Engineer: The target is the gamma-glutamylcyclotransferase AIG2-like domain-containing protein from Clostridium, possibly one domain of it: MVYFAYGSNLCLEQMKKRCPEAIPMISVHLDDYKLVYNKYADIIPCEGEKVYGAIYEISLNDLKNLDKYEEYSDLYEKIDLIVQDINGISYEAFAYVMNEKGDKTPDKRYLDIINKGYEDWGIIY

The starting design is a 92-residue minibinder: NNKEKVKEIIKKLKEAIKEVDELVNSGVTAKEFRKKAKKLREKMPFLFAKSLSIAKTSPKYKEILEEVMNILRPLFVKLADAQIEKNQEEEQ

Predicted complex (target, then binder):
Amino acid sequence: MVYFAYGSNLCLEQMKKRCPEAIPMISVHLDDYKLVYNKYADIIPCEGEKVYGAIYEISLNDLKNLDKYEEYSDLYEKIDLIVQDINGISYEAFAYVMNEKGDKTPDKRYLDIINKGYEDWGIIY
Amino acid sequence: NNKEKVKEIIKKLKEAIKEVDELVNSGVTAKEFRKKAKKLREKMPFLFAKSLSIAKTSPKYKEILEEVMNILRPLFVKLADAQIEKNQEEEQ
């Protein structure tokens, strides 16, 4: 199954620890969404905006690990979406989005991990 | 035609194996590693997607293209693991 990461799971080292069976594939973008922060990274619909991230091919064991880490159903829910790579290829993927919306400043340590992920994938906002 | 496309996929797969091995064994900086790895990550998923597309519509080539994809998966992982190691060396 294909997982779209747009937050700290872009960091290859962190993702390897959380999901040891995950296959890091390619950087992608999500059209008509905007990256926001409510303590943690979140995405909301926003016409004309883009969210940059990456996709991983993950196992069922990896999914169980992600669900536990994301506190699925308490903090995050899953949505299905379509992302595109630089070659214009579309991928069906799922992502985690926050159940409760807000505007809380993330910790510097959390942002540093996201920035490492941007470097790993060559993502430039 | 599919025969020619499959030959080209196999040729490019062999090139990708060599390029990943050369990059992993190179002494380049972490910054140069990330730059070269990005280009490889743009190439290898294209081979994967192309192989999947032909395998779905051509029973004759399904088995060989599934093997191409099975070879590509550990290449993605090998590239990422080497990048993690290179980044850790830079932090020291």

Where do they meet?

Analyst: Binder helices 2 and 3 cover a hydrophobic patch that includes target L12, I23, M25 and I26, bordered by charged residues such as K16, E57 and D120. All structures and outcomes here are computed, so experiments might disagree.

Engineer: Any binding penalty from A80Q?

Analyst: Yes, a predicted penalty, so the starting design remains the incumbent, our best so far. Alanine in helix 3 rests against target L12 and P24. Glutamine keeps both and hydrogen-bonds to L12's backbone, but binder V77 loses target I23. The extra bulk may disturb nearby packing.

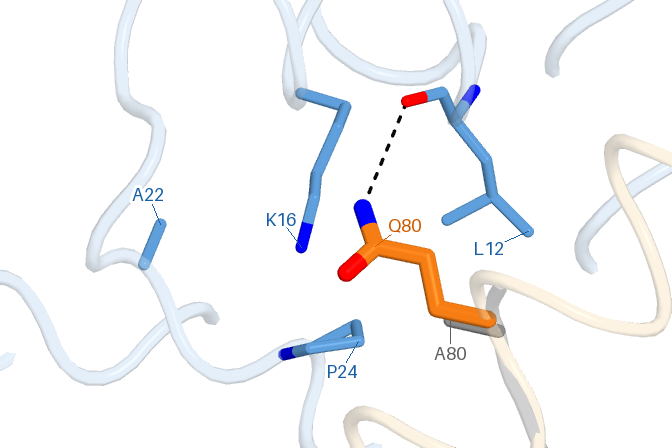
A80Q, with the old side chain gray, the new one orange, and target L12, K16, A22 and P24 blue. Throughout, dashed lines are the polar contacts of just the one model drawn; the discussion ignores those that don't recur across predictions.

Engineer: True or false: E42D/R73N would boost affinity.

Analyst: False; predicted affinity falls sharply. In the incumbent, E42 in helix 2 touches target I86, while R73 in helix 3 meets target I23 and salt-bridges to E57. The variant has no reliable placement. Shorter side chains may not reach those partners, though neither swap can be blamed alone.

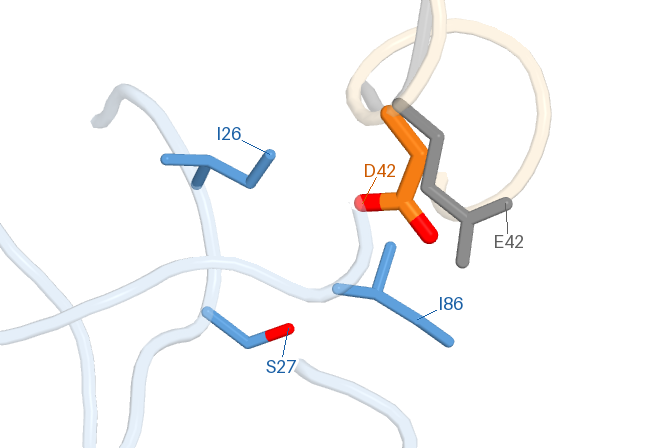
E42D overlaid on the earlier design's pose, with target I26, S27 and I86.

Engineer: Tell me whether L52K affects binding.

Analyst: It seems to: modelled binding improves, and this design becomes the incumbent. Neither leucine nor lysine at this helix 2 position has a lasting target contact, so the contacts don't explain the gain.

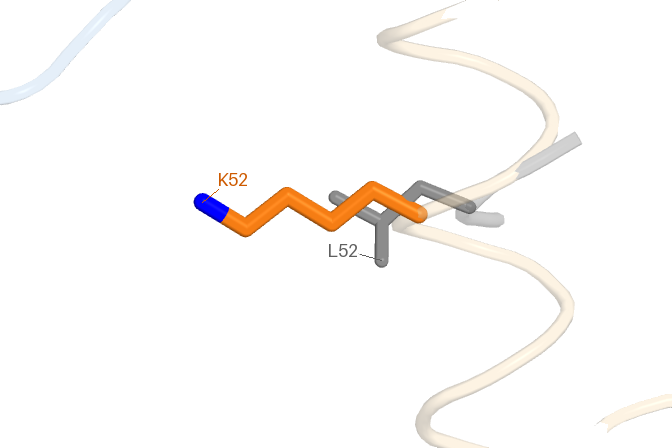
L52K, with no target residue close enough to draw.

Engineer: Does Q83K carry a binding penalty?

Analyst: Yes, a large predicted one. Glutamine in helix 3 lies against target L12 and hydrogen-bonds to D120's backbone; with lysine, no dependable complex emerges. A full positive charge may fit poorly beside that leucine.

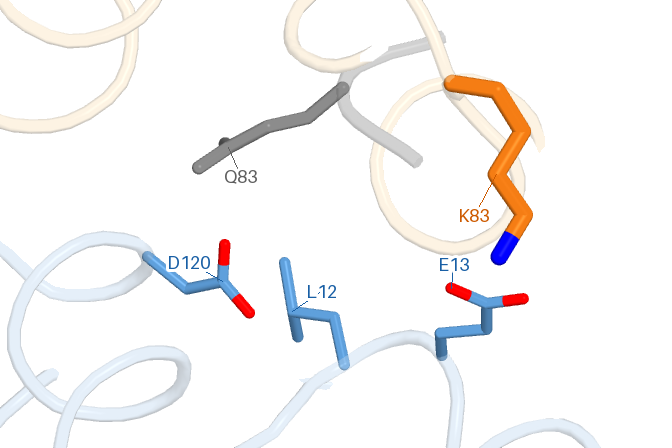
Q83K overlaid on the earlier design's pose, with target L12, E13 and D120.

Engineer: True or false: E42Q/Q83S would raise affinity.

Analyst: False; computed affinity goes down. Binder position 42 keeps target I86 but loses a backbone hydrogen bond to target N87. Serine at 83 only grazes target L12 and drops the D120 bond. Either loss could matter.

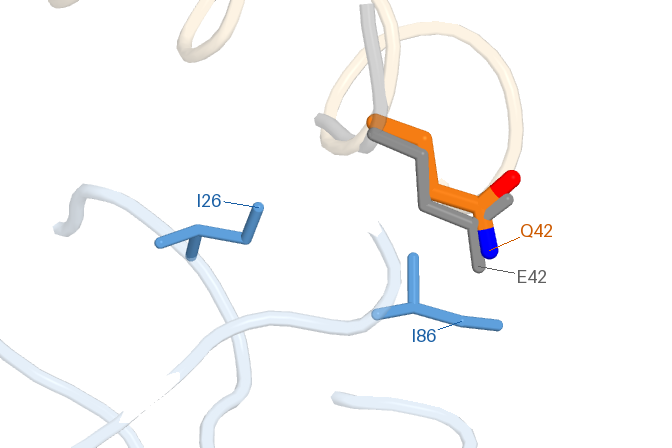
E42Q beside target I26 and I86.

Engineer: Tell me whether K12F/E15Q changes binding.

Analyst: It doesn't appear to in the predictions, so the incumbent stays. Both positions are in helix 1, and neither engages the target consistently before or after.

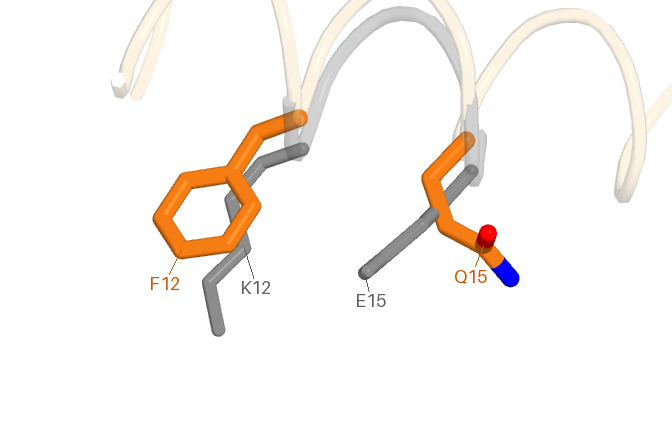
K12F/E15Q, with no target residue near enough to show.

Engineer: Any binding penalty from F46L/I84L?

Analyst: None; it's a predicted bonus, and both swaps join L52K in the incumbent. Position 46 in helix 2 shifts from target I89 to target N87, while 84 in helix 3 keeps target L12, E13 and K16. Elsewhere, binder R34 gains a salt bridge to target E119 and binder E42 reaches target I26, though binder R41 loosens from target W121 and binder Q88 loses its bond to target E13. The interface may settle better overall, but neither swap earns separate credit.

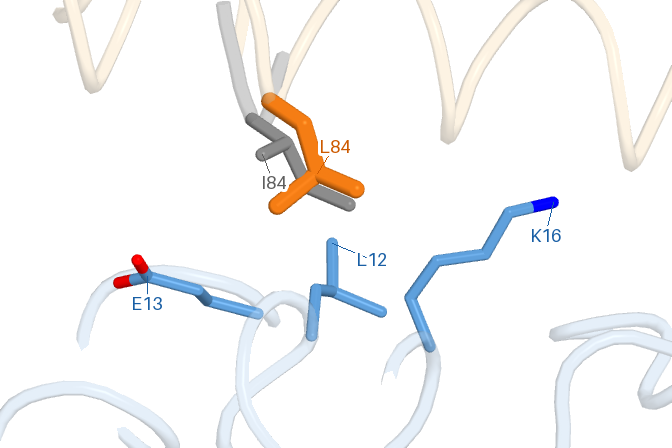
I84L beside target L12, E13 and K16.

Engineer: True or false: F76E would boost affinity.

Analyst: False; expected affinity drops steeply. The phenylalanine in helix 3 presses against target I23 and M25, whereas glutamate merely brushes them and P24. This hydrophobic surface probably offers a carboxylate nothing in return for shedding water.

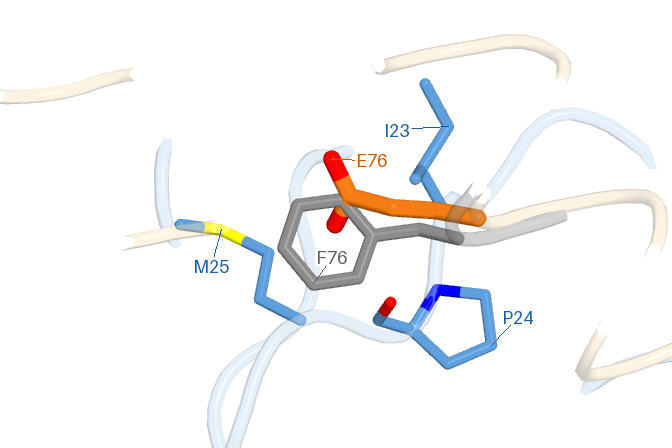
F76E beside target I23, P24 and M25.

Engineer: Tell me whether Q83H affects binding.

Analyst: Apparently not: predicted binding is about level, so glutamine stays. Histidine gives up the backbone hydrogen bond but sits against both target L12 and D120. That packing may compensate, suggesting the bond itself is replaceable.

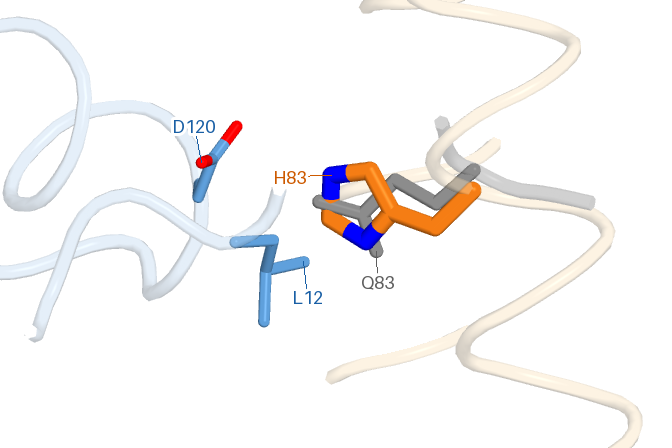
Q83H beside target L12 and D120.

Engineer: Is there a penalty for R41V?

Analyst: Yes, a heavy one is predicted. The incumbent's arginine in helix 2 only skims target L12, M25, I26, D120 and W121, yet with valine the binder's placement becomes uncertain. Such light contacts don't readily explain that; arginine's reach or charge may matter.

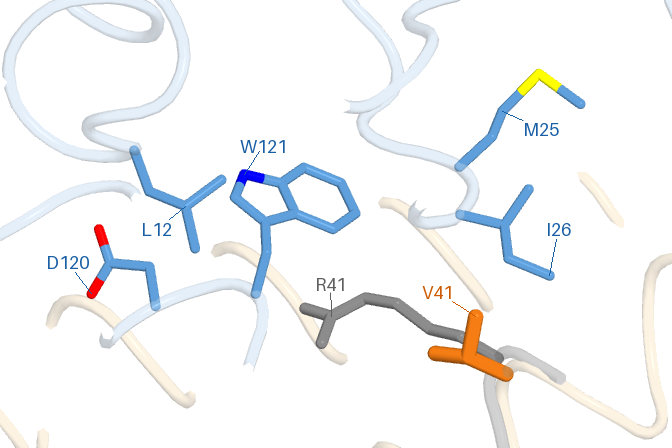
R41V overlaid on the earlier design's pose, with target L12, M25, I26, D120 and W121.

Engineer: True or false: R41Y/D81A would strengthen binding.

Analyst: False; modelled binding is far weaker, with no trustworthy bound arrangement. The swaps remove that same arginine and the salt bridge from D81 in helix 3 to target K16. Losing arginine might suffice, given R41V, but the effects aren't separated.

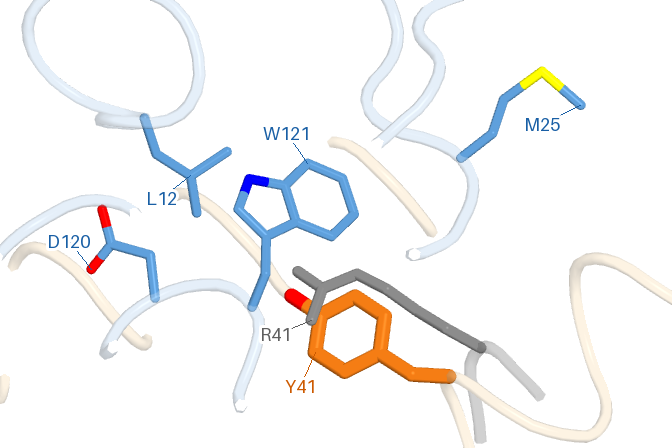
R41Y with target L12, M25, D120 and W121.

Engineer: Tell me whether E42L makes a difference.

Analyst: It seems to: predicted binding weakens. Leucine retains glutamate's contacts with target I26, I86 and N87, so these don't explain it. Among other shifts, binder A49 loses target I89, which may contribute.

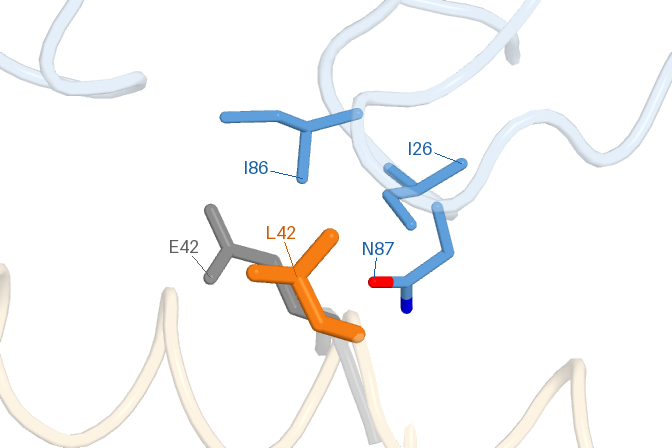
E42L beside target I26, I86 and N87.

Engineer: Any binding penalty from K50A?

Analyst: None predicted, and no bonus either, so the incumbent stands. Neither side chain at this helix 2 position stays in touch with the target.

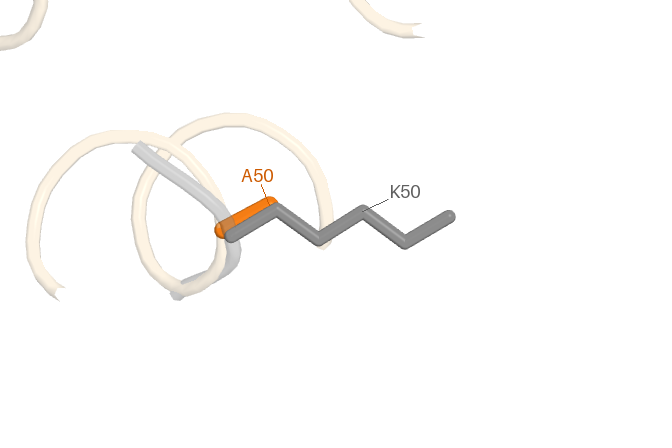
K50A, with no target residue within drawing range.

Engineer: True or false: N87K would boost affinity.

Analyst: False; computed affinity stays about level, and asparagine remains. Lysine in helix 3 replaces a hydrogen bond to target D120 with salt bridges to E119 and D120. However, binder Q83 and L84 lose target L12, and L84 also loses target K16. The gains and losses may cancel.

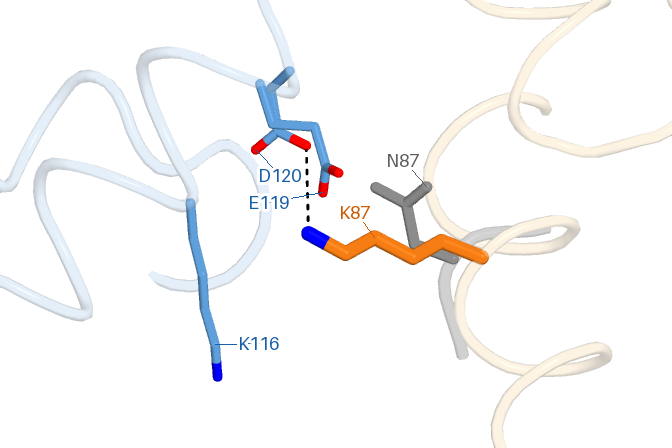
Binder swap N87K beside target K116, E119 and D120.

Engineer: Tell me whether R73L/F76W affects binding.

Analyst: It seems to: predicted binding weakens greatly. Leucine keeps target I23 but forfeits the E57 salt bridge. Tryptophan keeps target I23 and M25 and adds a hydrogen bond to M25's backbone. The missing charge, the larger ring or both could be responsible.

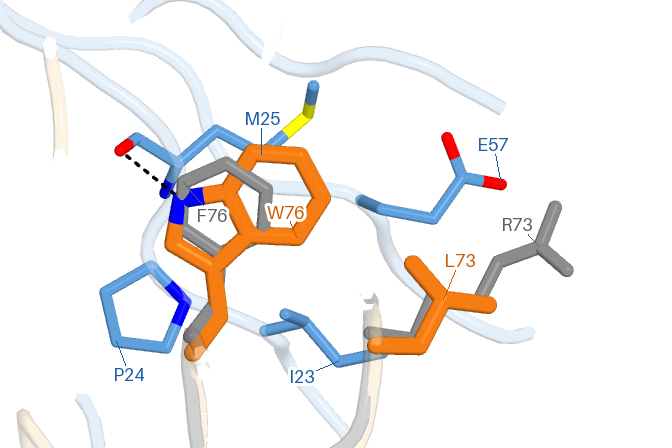
R73L/F76W beside target I23, P24, M25 and E57.

Engineer: Does P45F carry a binding penalty?

Analyst: No, a bonus is predicted, making this the incumbent. Proline in helix 2 touches only target I26; phenylalanine spreads across M25, I26, I55, D85, I89 and Y91. Binder L46 moves to target I89, and binder K52 now hydrogen-bonds to target Y91, although binder E42 loses its backbone bond. The ring probably fills a largely hydrophobic space, and removing proline may also steady the helix.

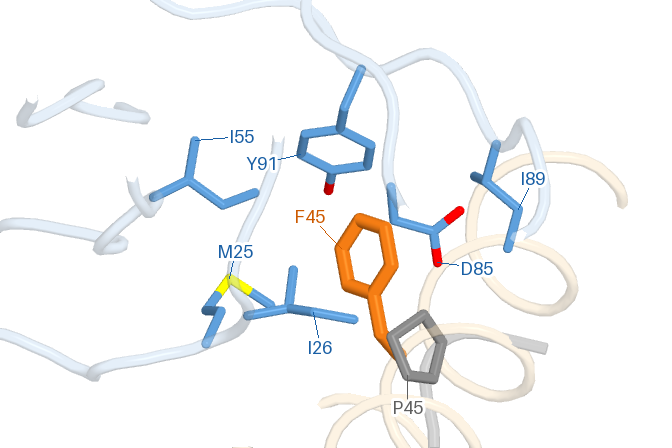
P45F among target M25, I26, I55, D85, I89 and Y91.

Engineer: True or false: K50L would raise affinity.

Analyst: False; expected affinity is about the same, so lysine stays. Like lysine and alanine here, leucine finds no regular partner on the target.

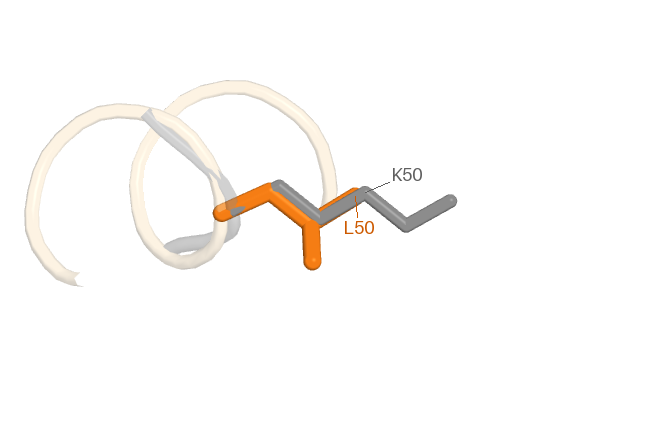
K50L, with no target residue close enough to appear.

Engineer: Which design is best overall?

Analyst: The one carrying P45F/F46L/L52K/I84L, with a confidently modelled interface and far better predicted binding than the start: NNKEKVKEIIKKLKEAIKEVDELVNSGVTAKEFRKKAKKLREKMFLLFAKSKSIAKTSPKYKEILEEVMNILRPLFVKLADAQLEKNQEEEQ

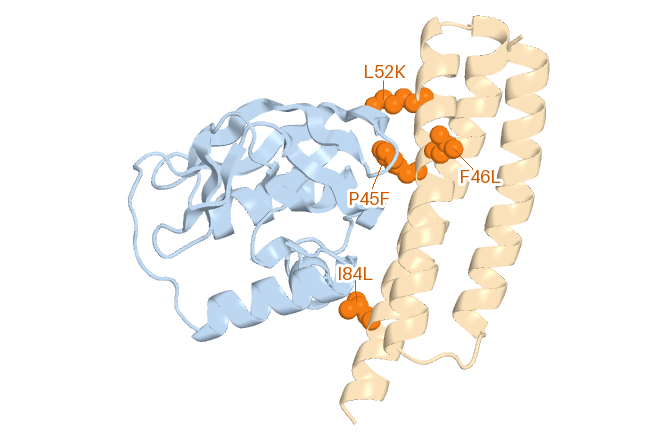
The whole final complex, with the target pale blue, the binder pale orange and side chains changed from the start as orange spheres.

Engineer: What does this target want from a binder?

Analyst: The predictions favor a hydrophobic center on helices 2 and 3: phenylalanine at 45 against target M25, I26 and their neighbors, and phenylalanine at 76 against target I23 and M25. Leucines at 46 and 84 are favored as a pair, and small alanine suits 80 better than glutamine.

Around that center, they favor keeping polar partners: binder R73 with target E57, binder D81 with target K16, and binder R34 with target E119, though no single swap isolates these bridges. They also favor arginine at 41, glutamate at 42, lysine at 52, and glutamine or histidine at 83. Binder positions 12, 15 and 50 tolerate the swaps tried, and 87 accepts asparagine or lysine.

They disfavor glutamate at 76, lysine at 83, and replacing R41 just because its contacts look light. Extra hydrogen bonds or salt bridges bring no predicted gain in themselves, so preserve the surrounding hydrophobic packing when adding them.